# Side-chain swaps in a nanobody against zeste

The target was regulatory protein zeste from Bicyclus anynana.

Target sequence: MNSTSKAAPMNKYEAMQLVRLVAASAALTTKNTNATNNKRKEEAWRTITAEFNAKTSGIPRSSSQLRLKWENLKKNARKRSARIRSGLKTGKVYFPPDEVLDKVASLLRSIQHTTPQHSIKRIERLEEEKCKARILRDNALADYLNAKKRKIDQENVEKEIVLAKLKVELENAKLENLKLRRDLNLSE

Starting nanobody, numbered sequentially along the chain: QVQLVETGGGLVQAGGSLRLSCAASGSLFSIDMMGWFRQAPGKEREFVATIIWFGDVTYYADSVKGRFTISRDNGKNMVYLQMHSLKPEDTAIYYCAASNSFVYSDAEYYDYWGQGTQVTVSS

All structures here were modeled, and every effect on binding is an estimate that no experiment has tested.

## CDR1 and CDR2 at the target's Arg20–Ala26 stretch

The first candidate was I52L, in CDR2, where the binder's Ile52 only grazed the target's Ala23 and Ala24. Predicted binding was greatly reduced, and the starting sequence remained the working design. The variant could not be placed reliably on the target. Leucine is the same size as isoleucine but branches farther from the backbone, so shape may have mattered, perhaps in supporting the loop.

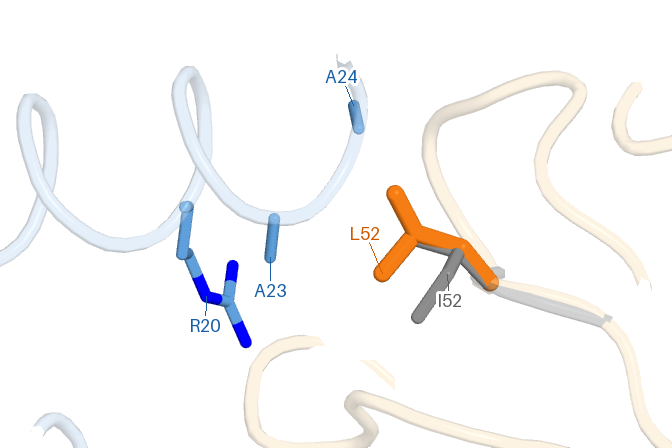
I52L overlaid on the earlier pose near the target's Arg20, Ala23 and Ala24, with the old side chain gray, the new one orange and target residues blue. These views use one predicted model apiece and draw its polar contacts as dashes; the description keeps to bonds found in a majority of the models.

Next came V57I, also in CDR2. The binder's Val57 rested against the target's Ala24 and Ala26. This candidate was inferior by the score and was dropped. No dependable binding position emerged. Alanines let a partner come close to the target's backbone, which may have left little room for even one more carbon.

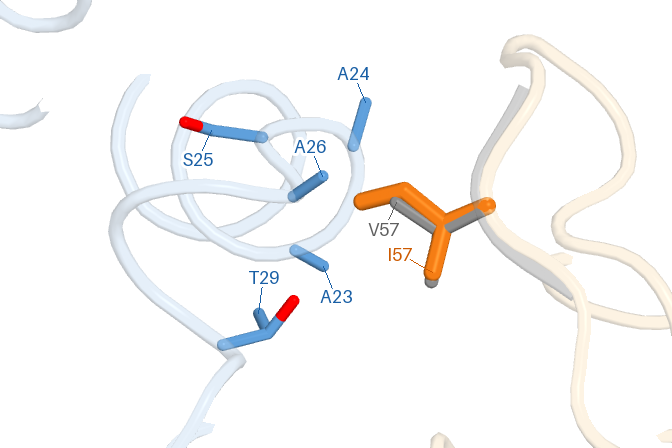
V57I overlaid on the earlier pose beside the target's Ala24, Ser25 and Ala26.

D32W changed a CDR1 aspartate that formed salt bridges with the target's Arg20 and Lys103 and also lay against that lysine. The result was a large predicted loss, with no trustworthy model of the complex. Tryptophan probably left two positive charges without their shared partner while adding considerable bulk between them.

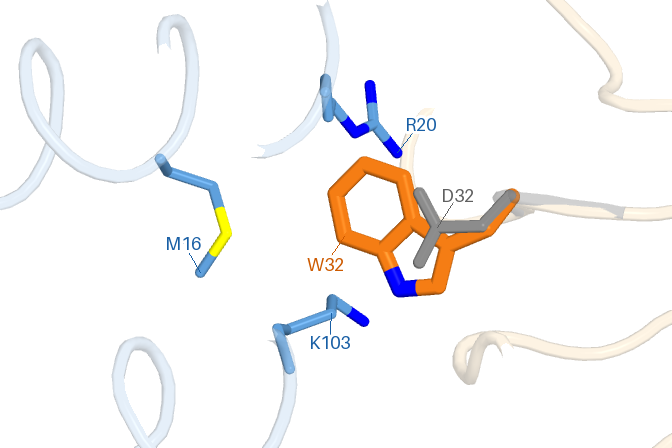
D32W overlaid on the earlier pose with the target's Met16, Arg20 and Lys103.

## CDR3 along the target's Lys103–Arg125 stretch

In D106I, the swap fell on a binder aspartate that had no consistent contact with the target. The candidate proved far inferior by the score, and its placement was uncertain. Direct contacts did not explain this. The aspartate may have helped shape CDR3, or its charge may have suited a neighborhood that included the target's Arg109 and Arg122.

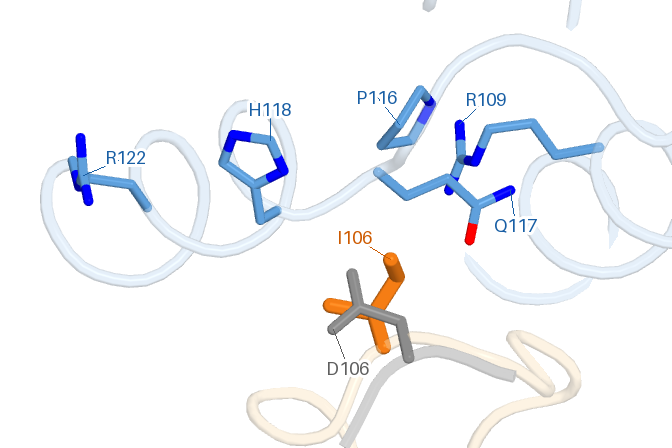
D106I with the target's Arg109, Pro116, Gln117, His118 and Arg122.

The binder's Asn100, replaced in N100L, made a hydrogen bond through its backbone to the target's Lys103. Predicted binding was sharply reduced, and the model settled on no clear arrangement. Leucine has the same backbone atoms, so the cause was probably indirect: asparagine's compact amide may have held the loop in a shape that presented that bond.

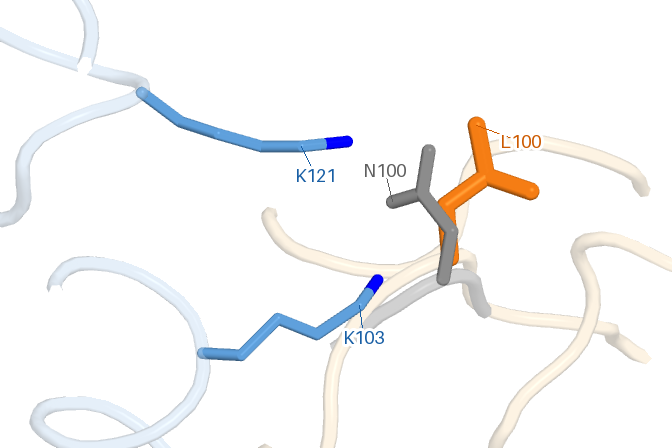
N100L overlaid on the earlier pose near the target's Lys103 and Lys121.

Y109K exchanged a binder tyrosine that hydrogen-bonded to the target's Arg109 and leaned on its Ser119. A large predicted loss followed, so the working design was still the starting sequence. No reliable complex was obtained. Lysine lacked the ring's flat packing surface and may also have been repelled by the target's Arg109 and Lys121.

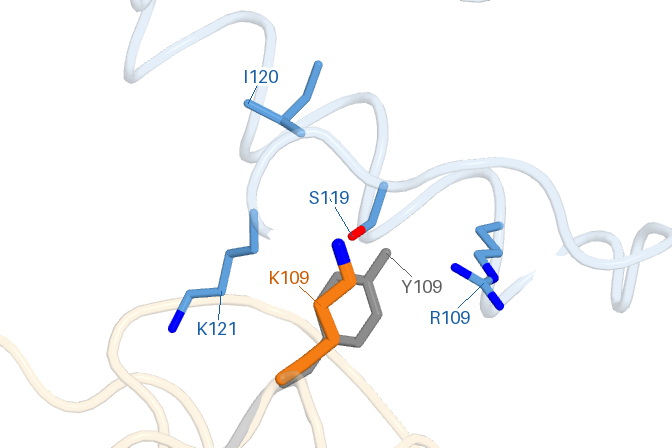
Y109K overlaid on the earlier pose with the target's Arg109, Ser119 and Lys121.

## CDR2 between the target's Arg20 and Thr29

Y59R altered a CDR2 tyrosine that made only glancing contact with the target's Thr29. This candidate was superior by the score and became the working design. The new Arg59 hydrogen-bonded to the backbone of the target's Thr29, although the binder's Tyr109 lost its hydrogen bond to the target's Arg109. Arginine's long reach and several hydrogen-bond donors likely turned a marginal contact into a specific one.

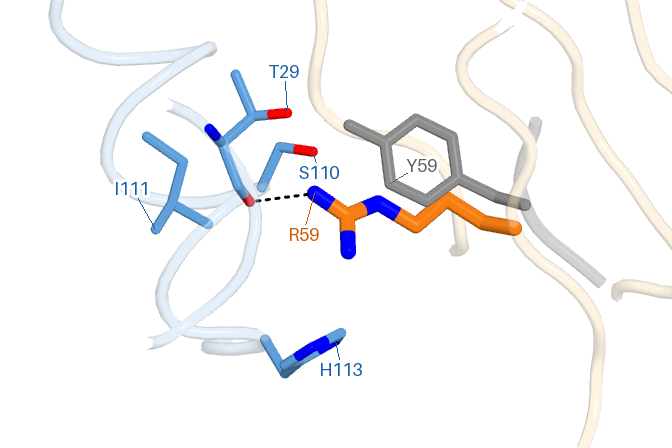
Y59R with the target's Thr29, Ser110, Ile111 and His113.

With Arg59 in place, V57Y revisited the binder valine that sat on the target's Ala24 and Ala26. Predicted binding was much reduced, and the swap was discarded. The variant had no convincing placement. Both isoleucine and the far larger tyrosine had now fared worse than valine, suggesting a tight space that suited a small side chain.

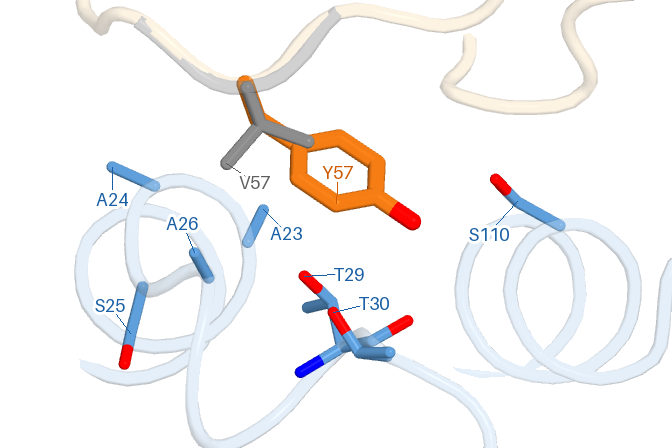
V57Y overlaid on the earlier pose near the target's Ala24, Ala26, Thr29 and Ser110.

F54Y added a hydroxyl to the binder's Phe54, whose ring lay against the target's Arg20 and Ala24. It brought a predicted gain and joined Y59R in the working design. Tyr54 kept both contacts, and the binder's Ile52 now packed against the target's Ala24. No new hydrogen bond to the target appeared, so the benefit may have come from a slightly closer seating of CDR2, with the ring still free to lie along the arginine.

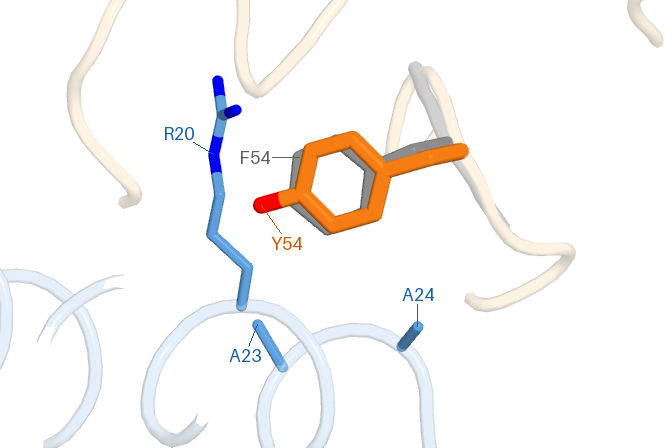
F54Y with the target's Arg20, Ala23 and Ala24.

## CDR3 and CDR1 around the target's Arg20 and Lys103

F102L concerned a CDR3 phenylalanine nestled among the target's Ala23, Lys103, Ser106 and Leu107, with backbone hydrogen bonds to the target's Ser106 and Ser110. The outcome was a large predicted loss, and the phenylalanine stayed. The leucine variant could not be positioned with confidence. Although still hydrophobic, leucine was probably too small and differently shaped to bridge two target helices as the ring had.

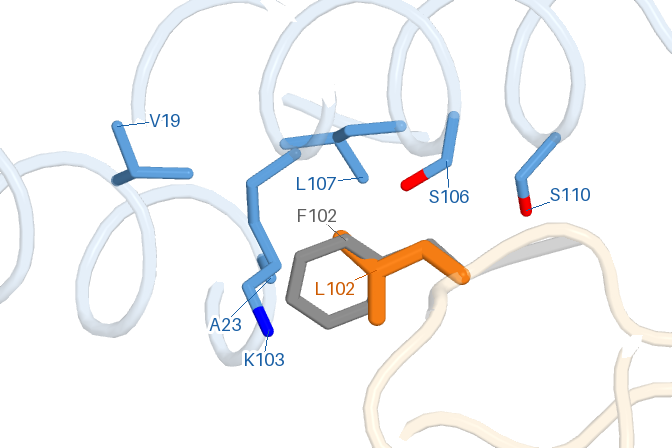
F102L overlaid on the earlier pose among the target's Ala23, Lys103, Ser106, Leu107 and Ser110.

In CDR1, S30T added a methyl group to a serine whose backbone hydrogen-bonded to the target's Arg20. Predicted binding was essentially unchanged, and the working design kept serine. Thr30 merely brushed that arginine, which suggested that this particular hydrogen bond contributed little.

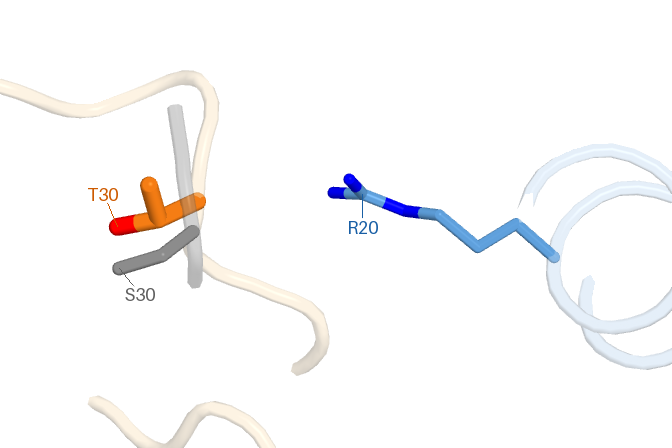
S30T beside the target's Arg20.

The neighboring binder residue, Phe29, also reached the target's Arg20 through a backbone hydrogen bond, and F29K replaced it. The candidate was about level by the score and was not adopted. Lys29 preserved the bond. The side chain apparently pointed away from the target, which would explain why such a different chemistry made so little difference.

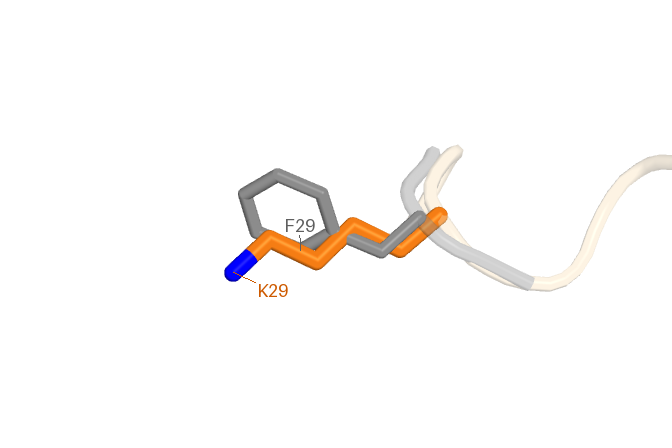
F29K, with no target residue close enough to be drawn.

S101D put a negative charge on a CDR3 position where serine had only light contact with the target's Ser106. Predicted binding was reduced, and the swap was left behind. Asp101 did hydrogen-bond to that serine, and the binder's Tyr109 gained a backbone bond to the target's Lys121. However, the binder's Phe102 lost its backbone bonds to the target's Ser106 and Ser110, and the binder's Val103 no longer packed on Ser106. The larger side chain seemed to have won its contact by displacing more valuable neighbors.

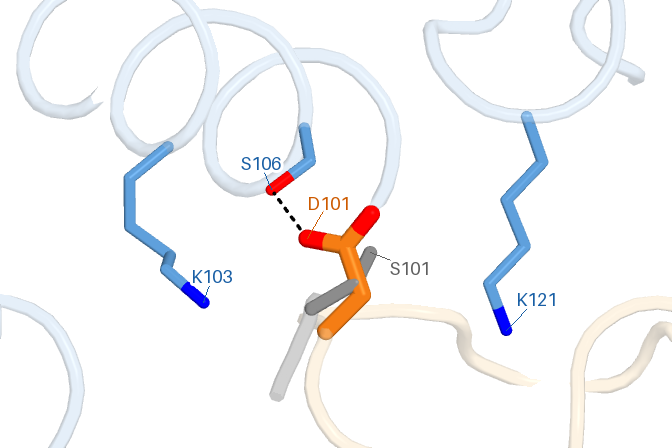
S101D with the target's Lys103, Ser106 and Lys121.

N100E returned to the binder asparagine whose backbone bonded to the target's Lys103. This candidate was far inferior by the score and yielded no dependable complex. A negative charge near the target's Lys103 and Lys121 was evidently not enough. Given the leucine result as well, the position seemed to depend on asparagine's particular size and hydrogen-bonding pattern.

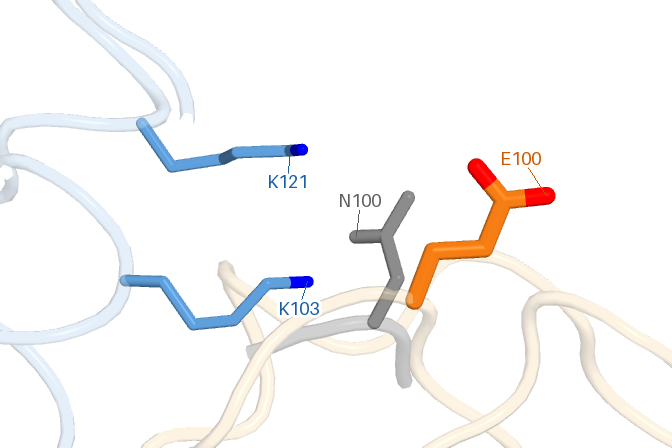
N100E overlaid on the earlier pose near the target's Lys103 and Lys121.

## CDR2 and CDR3 around the target's Ser106–Arg125 stretch

R59P swapped the binder arginine that hydrogen-bonded to the backbone of the target's Thr29. Predicted binding was heavily reduced, so Arg59 remained. The variant's position on the target was unresolved. Proline could not supply that bond, but the original tyrosine had not made it either, so proline's rigid ring and missing backbone NH probably also disturbed the strand.

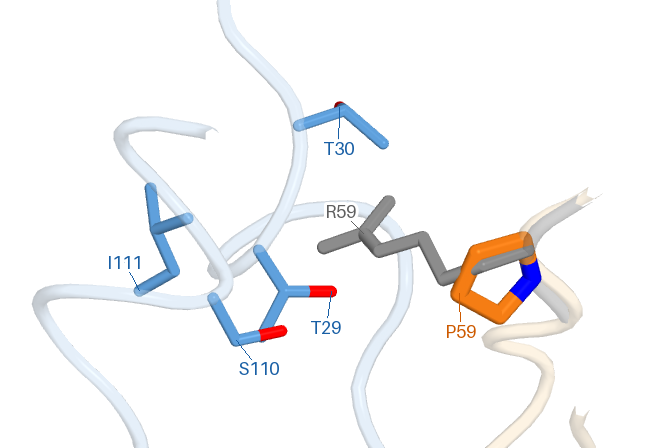
R59P overlaid on the earlier pose with the target's Thr29, Thr30, Ser110 and Ile111.

The binder's Glu108 formed a salt bridge with the target's Arg125, and E108W replaced it with tryptophan. This gave a large predicted loss and no credible placement. As at binder position 32, a bulky neutral ring was apparently a poor substitute for an acid paired with a positive charge.

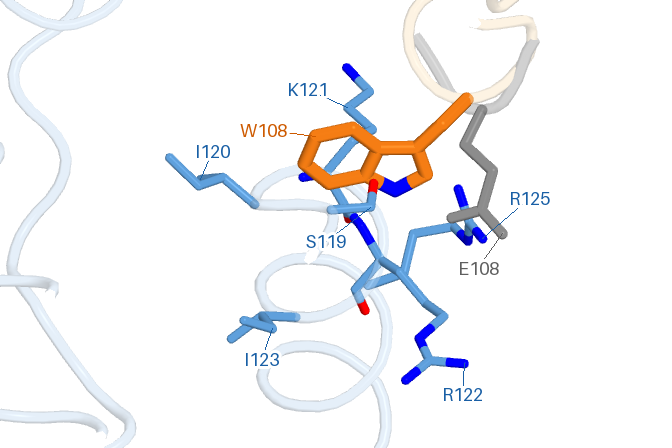
E108W overlaid on the earlier pose near the target's Lys121, Arg122 and Arg125.

V103D changed a CDR3 valine that, in the working design, packed against the target's Ser106. Predicted binding was improved, and the swap was carried forward with Y59R and F54Y. The binder's Asp103 kept that packing and added a salt bridge to the target's Arg109, while the binder's Arg59 gained a hydrogen bond to the target's Ser110. Aspartate likely worked because it was close to valine in size and had a positive partner within reach.

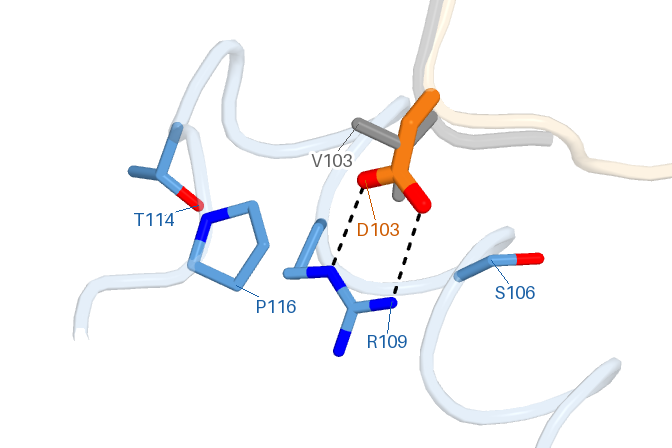
V103D with the target's Ser106, Arg109, Thr114 and Pro116.

S101I placed a branched hydrophobic group where the binder's serine now skimmed the target's Lys103 and Ser106. The candidate was inferior by the score, and the working design stood. Ile101 only grazed the target's Ser106 and Lys121, and two hydrogen bonds disappeared: from the binder's Arg59 to the target's Ser110, and from the binder's Tyr109 to the target's Ser119. Like aspartate, isoleucine disrupted contacts elsewhere, suggesting that extra bulk here shifted how the binder sat.

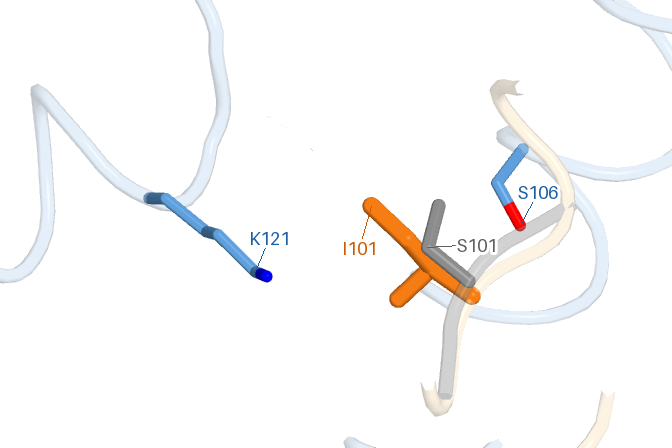
S101I with the target's Ser106 and Lys121.

## The whole interface

The best design overall carried F54Y+Y59R+V103D. It was far superior to the starting nanobody by the score, and its interface was modeled with confidence.

Final sequence: QVQLVETGGGLVQAGGSLRLSCAASGSLFSIDMMGWFRQAPGKEREFVATIIWYGDVTRYADSVKGRFTISRDNGKNMVYLQMHSLKPEDTAIYYCAASNSFDYSDAEYYDYWGQGTQVTVSS

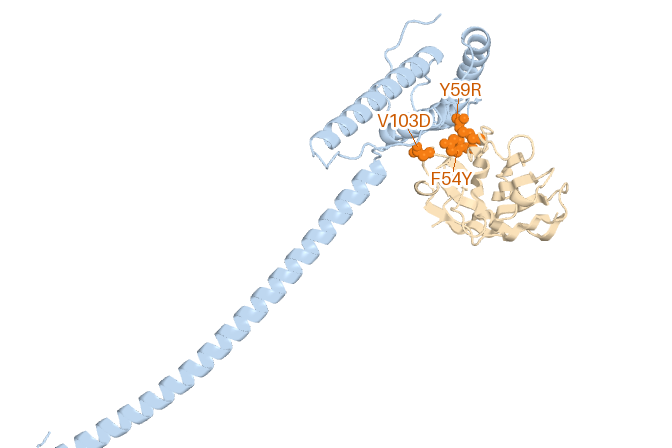
The final complex, with the target pale blue, the binder pale orange and the side chains that differ from the start as orange spheres.

The predictions favored a binder that met this target's positive charges with well-placed acids: Asp32 for the target's Arg20 and Lys103, Asp103 for its Arg109, Glu108 for its Arg125, and Asp111, which was never varied, for its Lys121. Acidity alone was insufficient, since acids at binder positions 100 and 101 brought predicted losses.

For packing, the models favored the binder's Phe102 between the target's helices, Tyr54 against the target's Arg20 and Ala24, and Tyr109 along its Pro116, Ser119 and Lys121. The binder's Tyr104, also never varied, contacted the target's Ser110 and His113. The target's alanine patch suited the binder's Ile52 and compact Val57, while binder position 59 did best with an arginine long enough to hydrogen-bond to the target's Thr29 backbone and Ser110.

The predictions argued against larger side chains at binder positions 57 and 101, proline at 59, and trading salt-bridging acids for bulky rings. They also favored keeping the binder's Asn100 and Asp106, whose side chains may have supported CDR3 itself. Only binder positions 29 and 30 took their swaps with little predicted effect.